A methionine on a loop stands out at this site, beside a stretch of strands and a helical surface rich in hydrophobic side chains. The target is a DUF753 domain-containing protein from bdelloid rotifers, possibly just one domain of it.

Target sequence: MCLASASAGWCYQCDSRNPRCGMQIDQTIGIDKTPCNGQCYTYLRKNILYRGCSWEHGFMTAQTTFTAVYEKDGLWLFCDTPLCNSNAAPIMDEILLSILNNP

Starting 94-residue minibinder: NNVENATPMERSKLEYIVRKLYKIAKYLGSEELARRAERIANGGGSLDEMINLVEDILKEVRKSKASEKTKKALRLILEFFKKVVIQIKERLNQ

The binder meets the site with helices 1 and 4. Every structure and outcome here is computed, and none is measured. Each round tests a binder mutation against the baseline, the best design so far.

## Round 1: K13H

K13H is predicted to bind more tightly. In helix 1, lysine only grazes the target's Met23 and Asp26, whereas histidine rests against Met23. A shorter, largely uncharged side chain may suit this nonpolar neighbor better. The mutation joins the baseline.

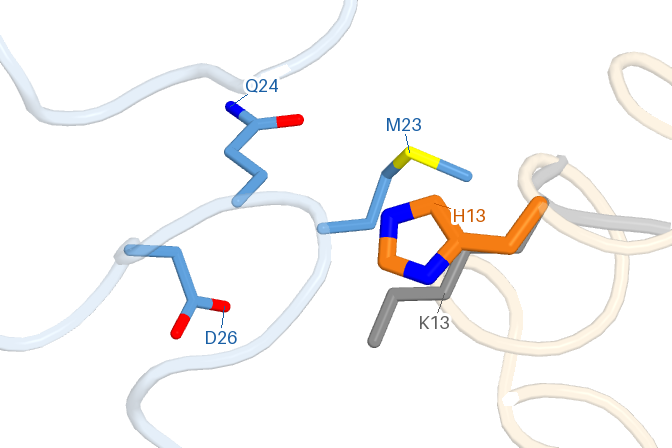
K13H beside the target's Met23, Gln24 and Asp26, with the old side chain gray, the new one orange and target residues blue. Each close-up shows one of several predicted models, with close polar atoms joined by dashes; the description keeps to bonds found in a majority of the models.

## Round 2: F80L

With F80L, the modelled interaction gets weaker. The helix 4 phenylalanine spans the target's Met23, Leu44, Leu49 and Met92, but leucine reaches only Leu44 and Met92. It is probably too small to bridge loop, strands and helix as the ring does. Phe80 stays.

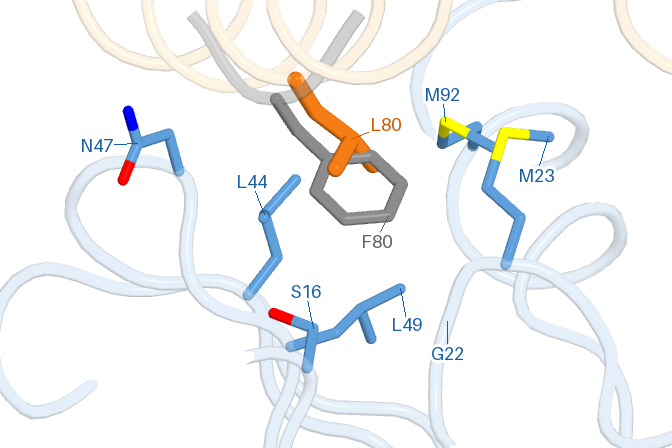
F80L among the target's Met23, Leu44, Leu49 and Met92.

## Round 3: I24Y

I24Y is computed to be unfavorable. Either side chain touches the target's Leu96 from helix 1, but the surrounding contacts shift. Binder Ala73 gains target Leu75 and Ile95, while binder Tyr27 loses target Leu100 and binder Ile77 loses Leu96. The bulky ring may unsettle its neighbors, and it is dropped.

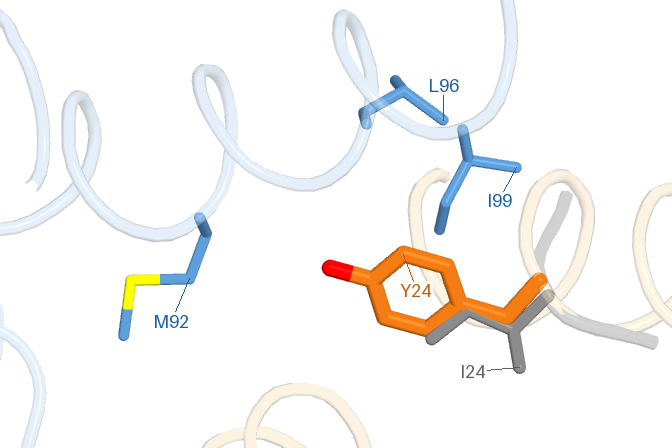
I24Y near the target's Met92, Leu96 and Ile99.

## Round 4: H13N

H13N leaves predicted binding about the same. Asparagine keeps the contact with the target's Met23 and adds a hydrogen bond to its Gln24. A ring therefore seems unnecessary here, and an extra hydrogen bond need not pay, perhaps because it replaces bonds to water. His13 remains.

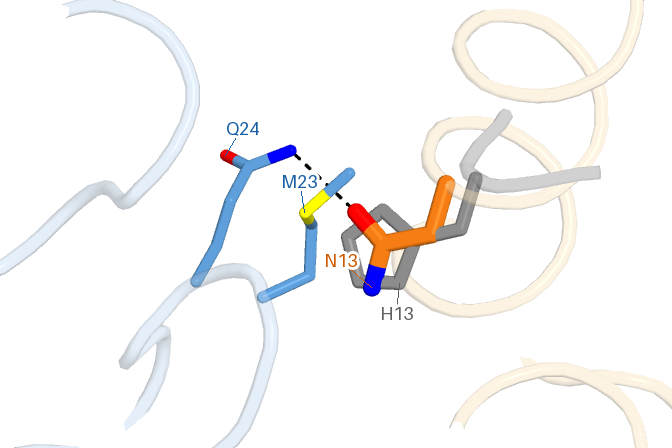
H13N beside the target's Met23 and Gln24.

## Round 5: I77F

I77F is inferior by the score. From helix 4, isoleucine contacts the target's Met92, Ile95 and Leu96, and phenylalanine extends this to Leu44 and Leu75. Touching more does not guarantee a better fit, and the rigid ring may crowd this hydrophobic patch. The baseline is unchanged.

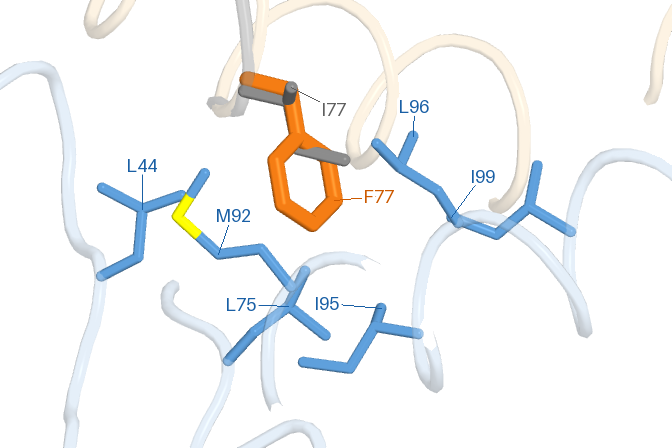
I77F among the target's Leu44, Leu75, Met92, Ile95 and Leu96.

## Round 6: A73G

A73G is computed to be roughly neutral. The helix 4 alanine only brushes the target's Leu75, Ile95 and Ile99, and glycine stays marginally in reach of Leu75 and Ile99. The methyl group apparently contributes little, though the baseline keeps it.

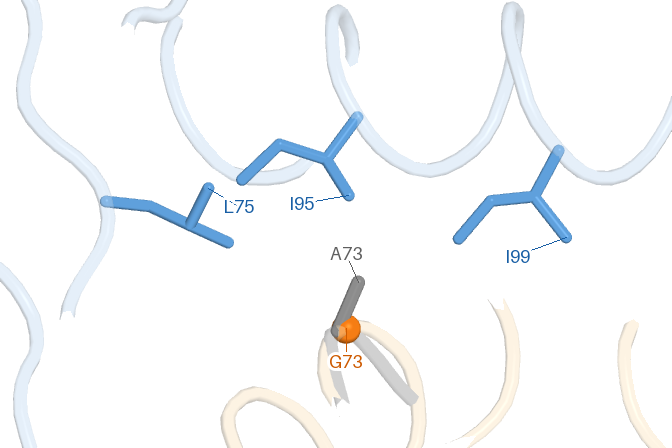
A73G facing the target's Leu75, Ile95 and Ile99.

## Round 7: K72L

The modelled interaction holds steady with K72L. Leucine in helix 4 settles against the target's Tyr70, which lysine hardly reaches. That nonpolar contact may be too peripheral to matter, and Lys72 stays.

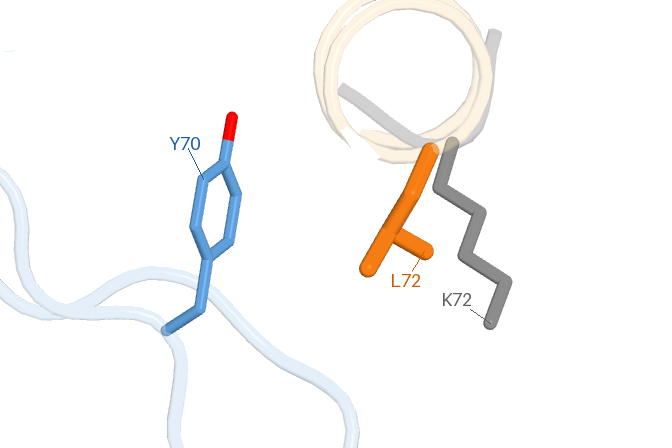
K72L next to the target's Tyr70.

## Round 8: K23I

K23I is expected neither to help nor to hurt. Both side chains lean on the target's Leu100 from helix 1. Lysine's hydrocarbon stem probably supplies the nonpolar surface already, so it is retained.

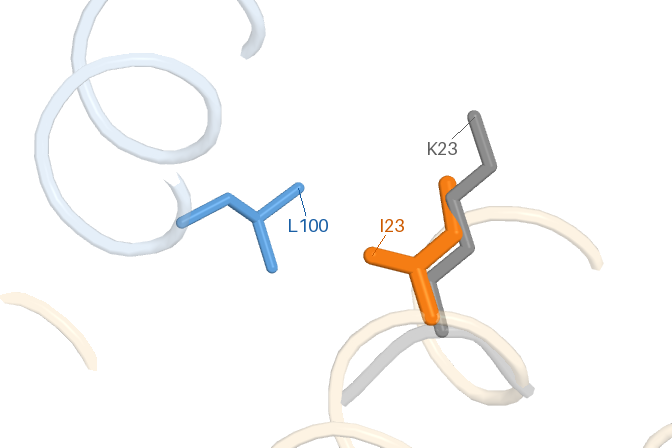
K23I next to the target's Leu100.

## Round 9: Y16H

The Y16H design is predicted to bind more weakly. The helix 1 tyrosine lies against the target's Met23, Ala89 and Asp93 and hydrogen-bonds to Asp93. Histidine keeps Met23 and Ala89 but loses Asp93, suggesting that tyrosine's reach and hydroxyl matter. Tyr16 stays.

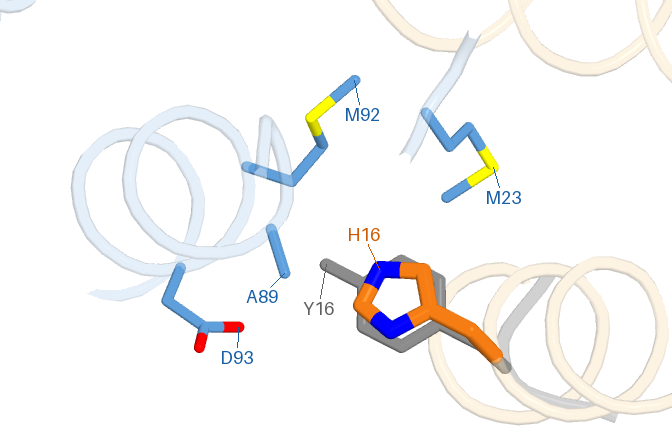
Y16H near the target's Met23, Ala89 and Asp93.

## Round 10: M9W

M9W is expected to hurt. Early in helix 1, methionine contacts the target's Gln24 and Asp26. Tryptophan keeps Asp26 but trades Gln24 for Arg20 and Ile25, while binder Ile17 loses target Met23. The large ring may sit awkwardly on this mostly polar loop, and it is discarded.

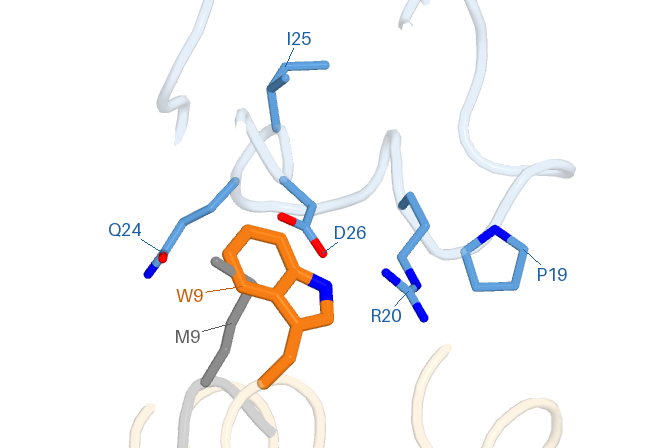
M9W by the target's Arg20, Gln24, Ile25 and Asp26.

## Round 11: M9K

M9K ties with the baseline by the score. Lysine gives up the target's Gln24 and forms a salt bridge with its Asp26, an exchange that may simply cancel out. Slender, flexible side chains seem better tolerated here than tryptophan. Met9 remains.

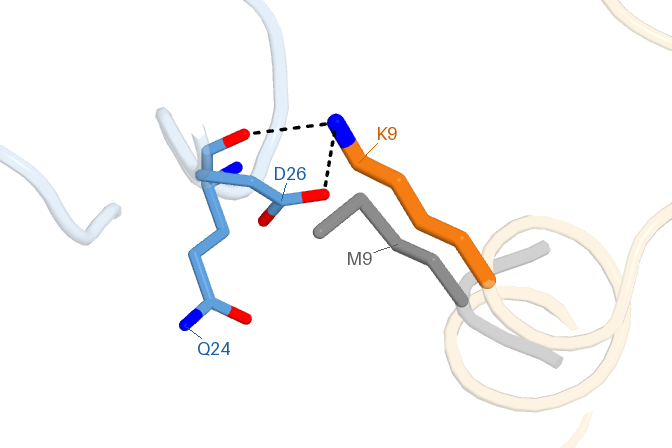
M9K by the target's Gln24 and Asp26.

## Round 12: Y27L

Predicted binding hardly moves with Y27L. The helix 1 tyrosine covers the target's Ile99, Leu100 and Pro103, whereas leucine retains only Leu100. The ring's wider coverage near the target's C-terminus appears dispensable, although Tyr27 stays.

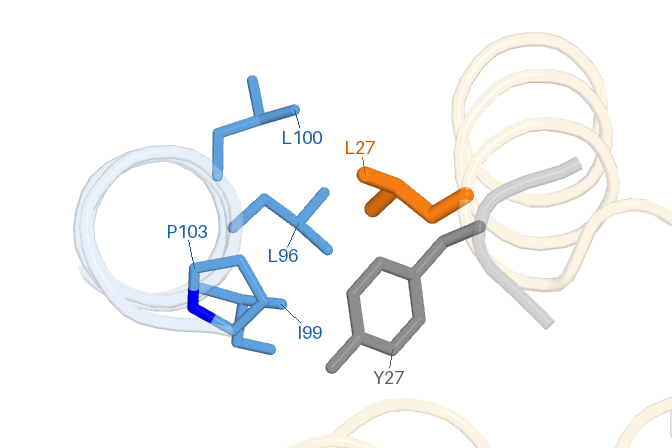
Y27L near the target's Ile99, Leu100 and Pro103.

## Round 13: I77M

With I77M, the modelled interaction gets much stronger. Methionine meets the same target residues as isoleucine: Met92, Ile95 and Leu96. Nearby, binder Phe80 gains target Ala88, binder Val84 replaces Ile17 and Phe81 against target Met23, and binder Lys23 replaces Ile24 against target Leu96.

The direct contacts do not explain so large a gain. Plausibly, an unbranched, flexible chain lets the surfaces settle together in a way that neither branched isoleucine nor rigid phenylalanine allows. Met77 joins His13 in the baseline.

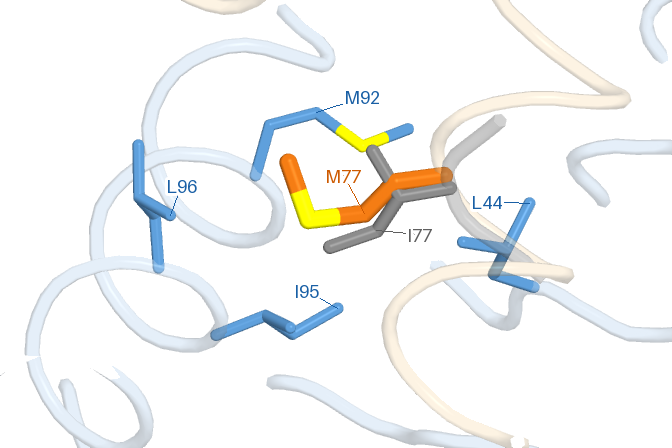
I77M among the target's Leu44, Met92, Ile95 and Leu96.

## Round 14: Q87E

Q87E is computed to be unfavorable. Late in helix 4, glutamine hydrogen-bonds to the backbone of the target's Ser16 and rests on its Pro19. Glutamate only skims both. Despite its similar shape, it lacks the amide's hydrogen bond donor and adds a charge, either of which could explain the loss. Gln87 stays.

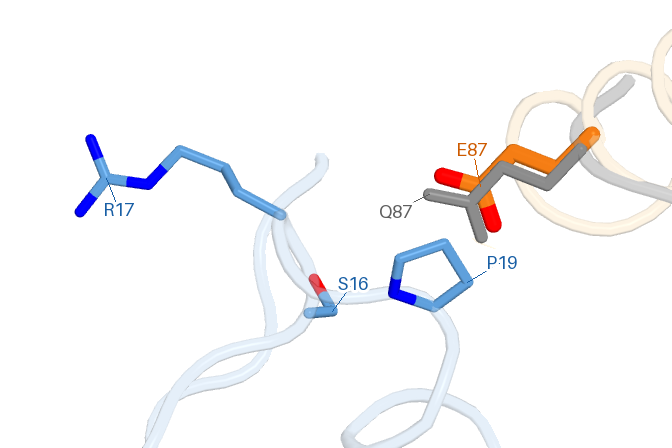
Q87E beside the target's Ser16, Arg17 and Pro19.

## Round 15: F81W

F81W is far inferior by the score. Both rings contact the target's Met92 from helix 4, but neighbors rearrange: binder Glu79 loses target Asn47, and binder Phe80 loses target Ala88. Tryptophan may be too bulky, though these shifts hardly account for so large a drop. Phe81 is kept.

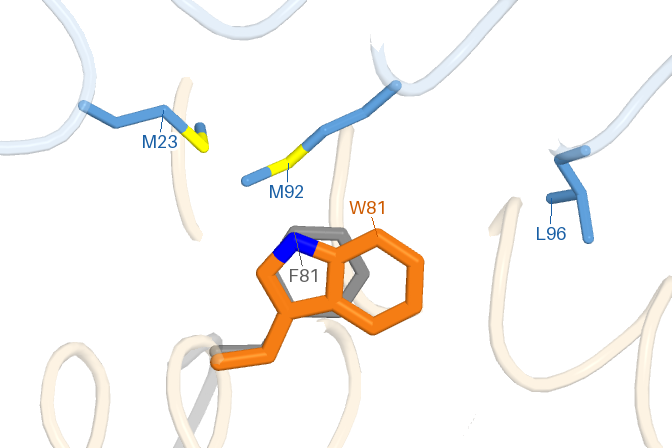
F81W near the target's Met23, Met92 and Leu96.

## Round 16: L76V

L76V is expected to hurt badly. The helix 4 leucine lies across the target's Leu44, Arg45, Lys46 and Leu75, while valine reaches only Leu44. Binder Phe80 also loses target Ala88, and binder Gln87 loses target Pro19. Valine is probably too short for this strand surface, and its early branching suits helices less well. Leu76 remains.

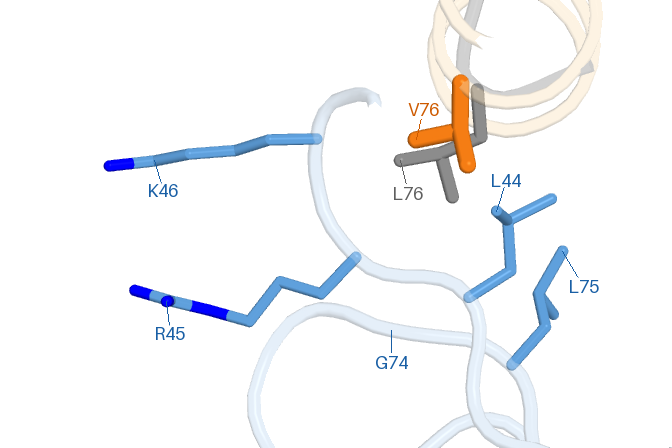
L76V facing the target's Leu44, Arg45, Lys46 and Leu75.

## Round 17: K83M

K83M is superior by the score. Both side chains in helix 4 only graze the target's Asn47, and elsewhere binder Tyr27 loses target Pro103 and binder Met77 loses target Leu96. The contacts do not explain the gain, although removing a positive charge near the target's Arg45 and Lys46 might. Met83 is carried forward.

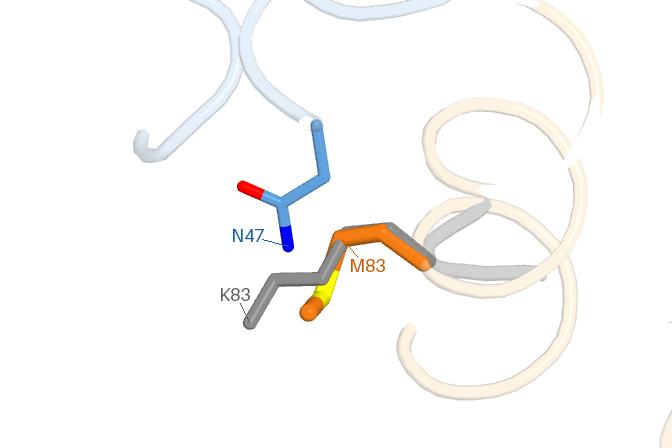
K83M next to the target's Asn47.

## What the target wants

The best design combines K13H, I77M and K83M. It is far superior to the start by the score, and its interface is predicted with confidence.

Final sequence: NNVENATPMERSHLEYIVRKLYKIAKYLGSEELARRAERIANGGGSLDEMINLVEDILKEVRKSKASEKTKKALRLMLEFFKMVVIQIKERLNQ

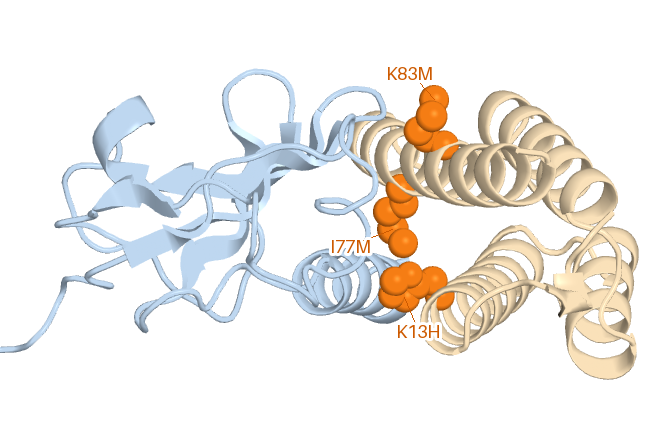
The final complex, with the target pale blue, the binder pale orange and the mutated side chains as orange spheres.

The predictions favor a closely fitted hydrophobic core on binder helix 4. It has Leu76 across the target's strands, flexible Met77 against the target's Met92 and Ile95, Phe80 bridging the site, and Phe81 on target Met92.

Around this core, they favor binder Tyr16 hydrogen-bonding to target Asp93, and the amide of binder Gln87 at the backbone of target Ser16. Binder Lys20 also forms a salt bridge with Asp93, though no round tests it. Histidine or asparagine is preferred to lysine at binder position 13, and methionine to lysine at 83. Binder positions 23, 27, 72 and 73 tolerate the substitutions tried.

The predictions disfavor shrinking binder residues 16, 76 or 80, placing glutamate at 87, and adding aromatic bulk at 9, 24, 77 or 81. On this surface, the fit of a side chain appears to matter more than how much it touches.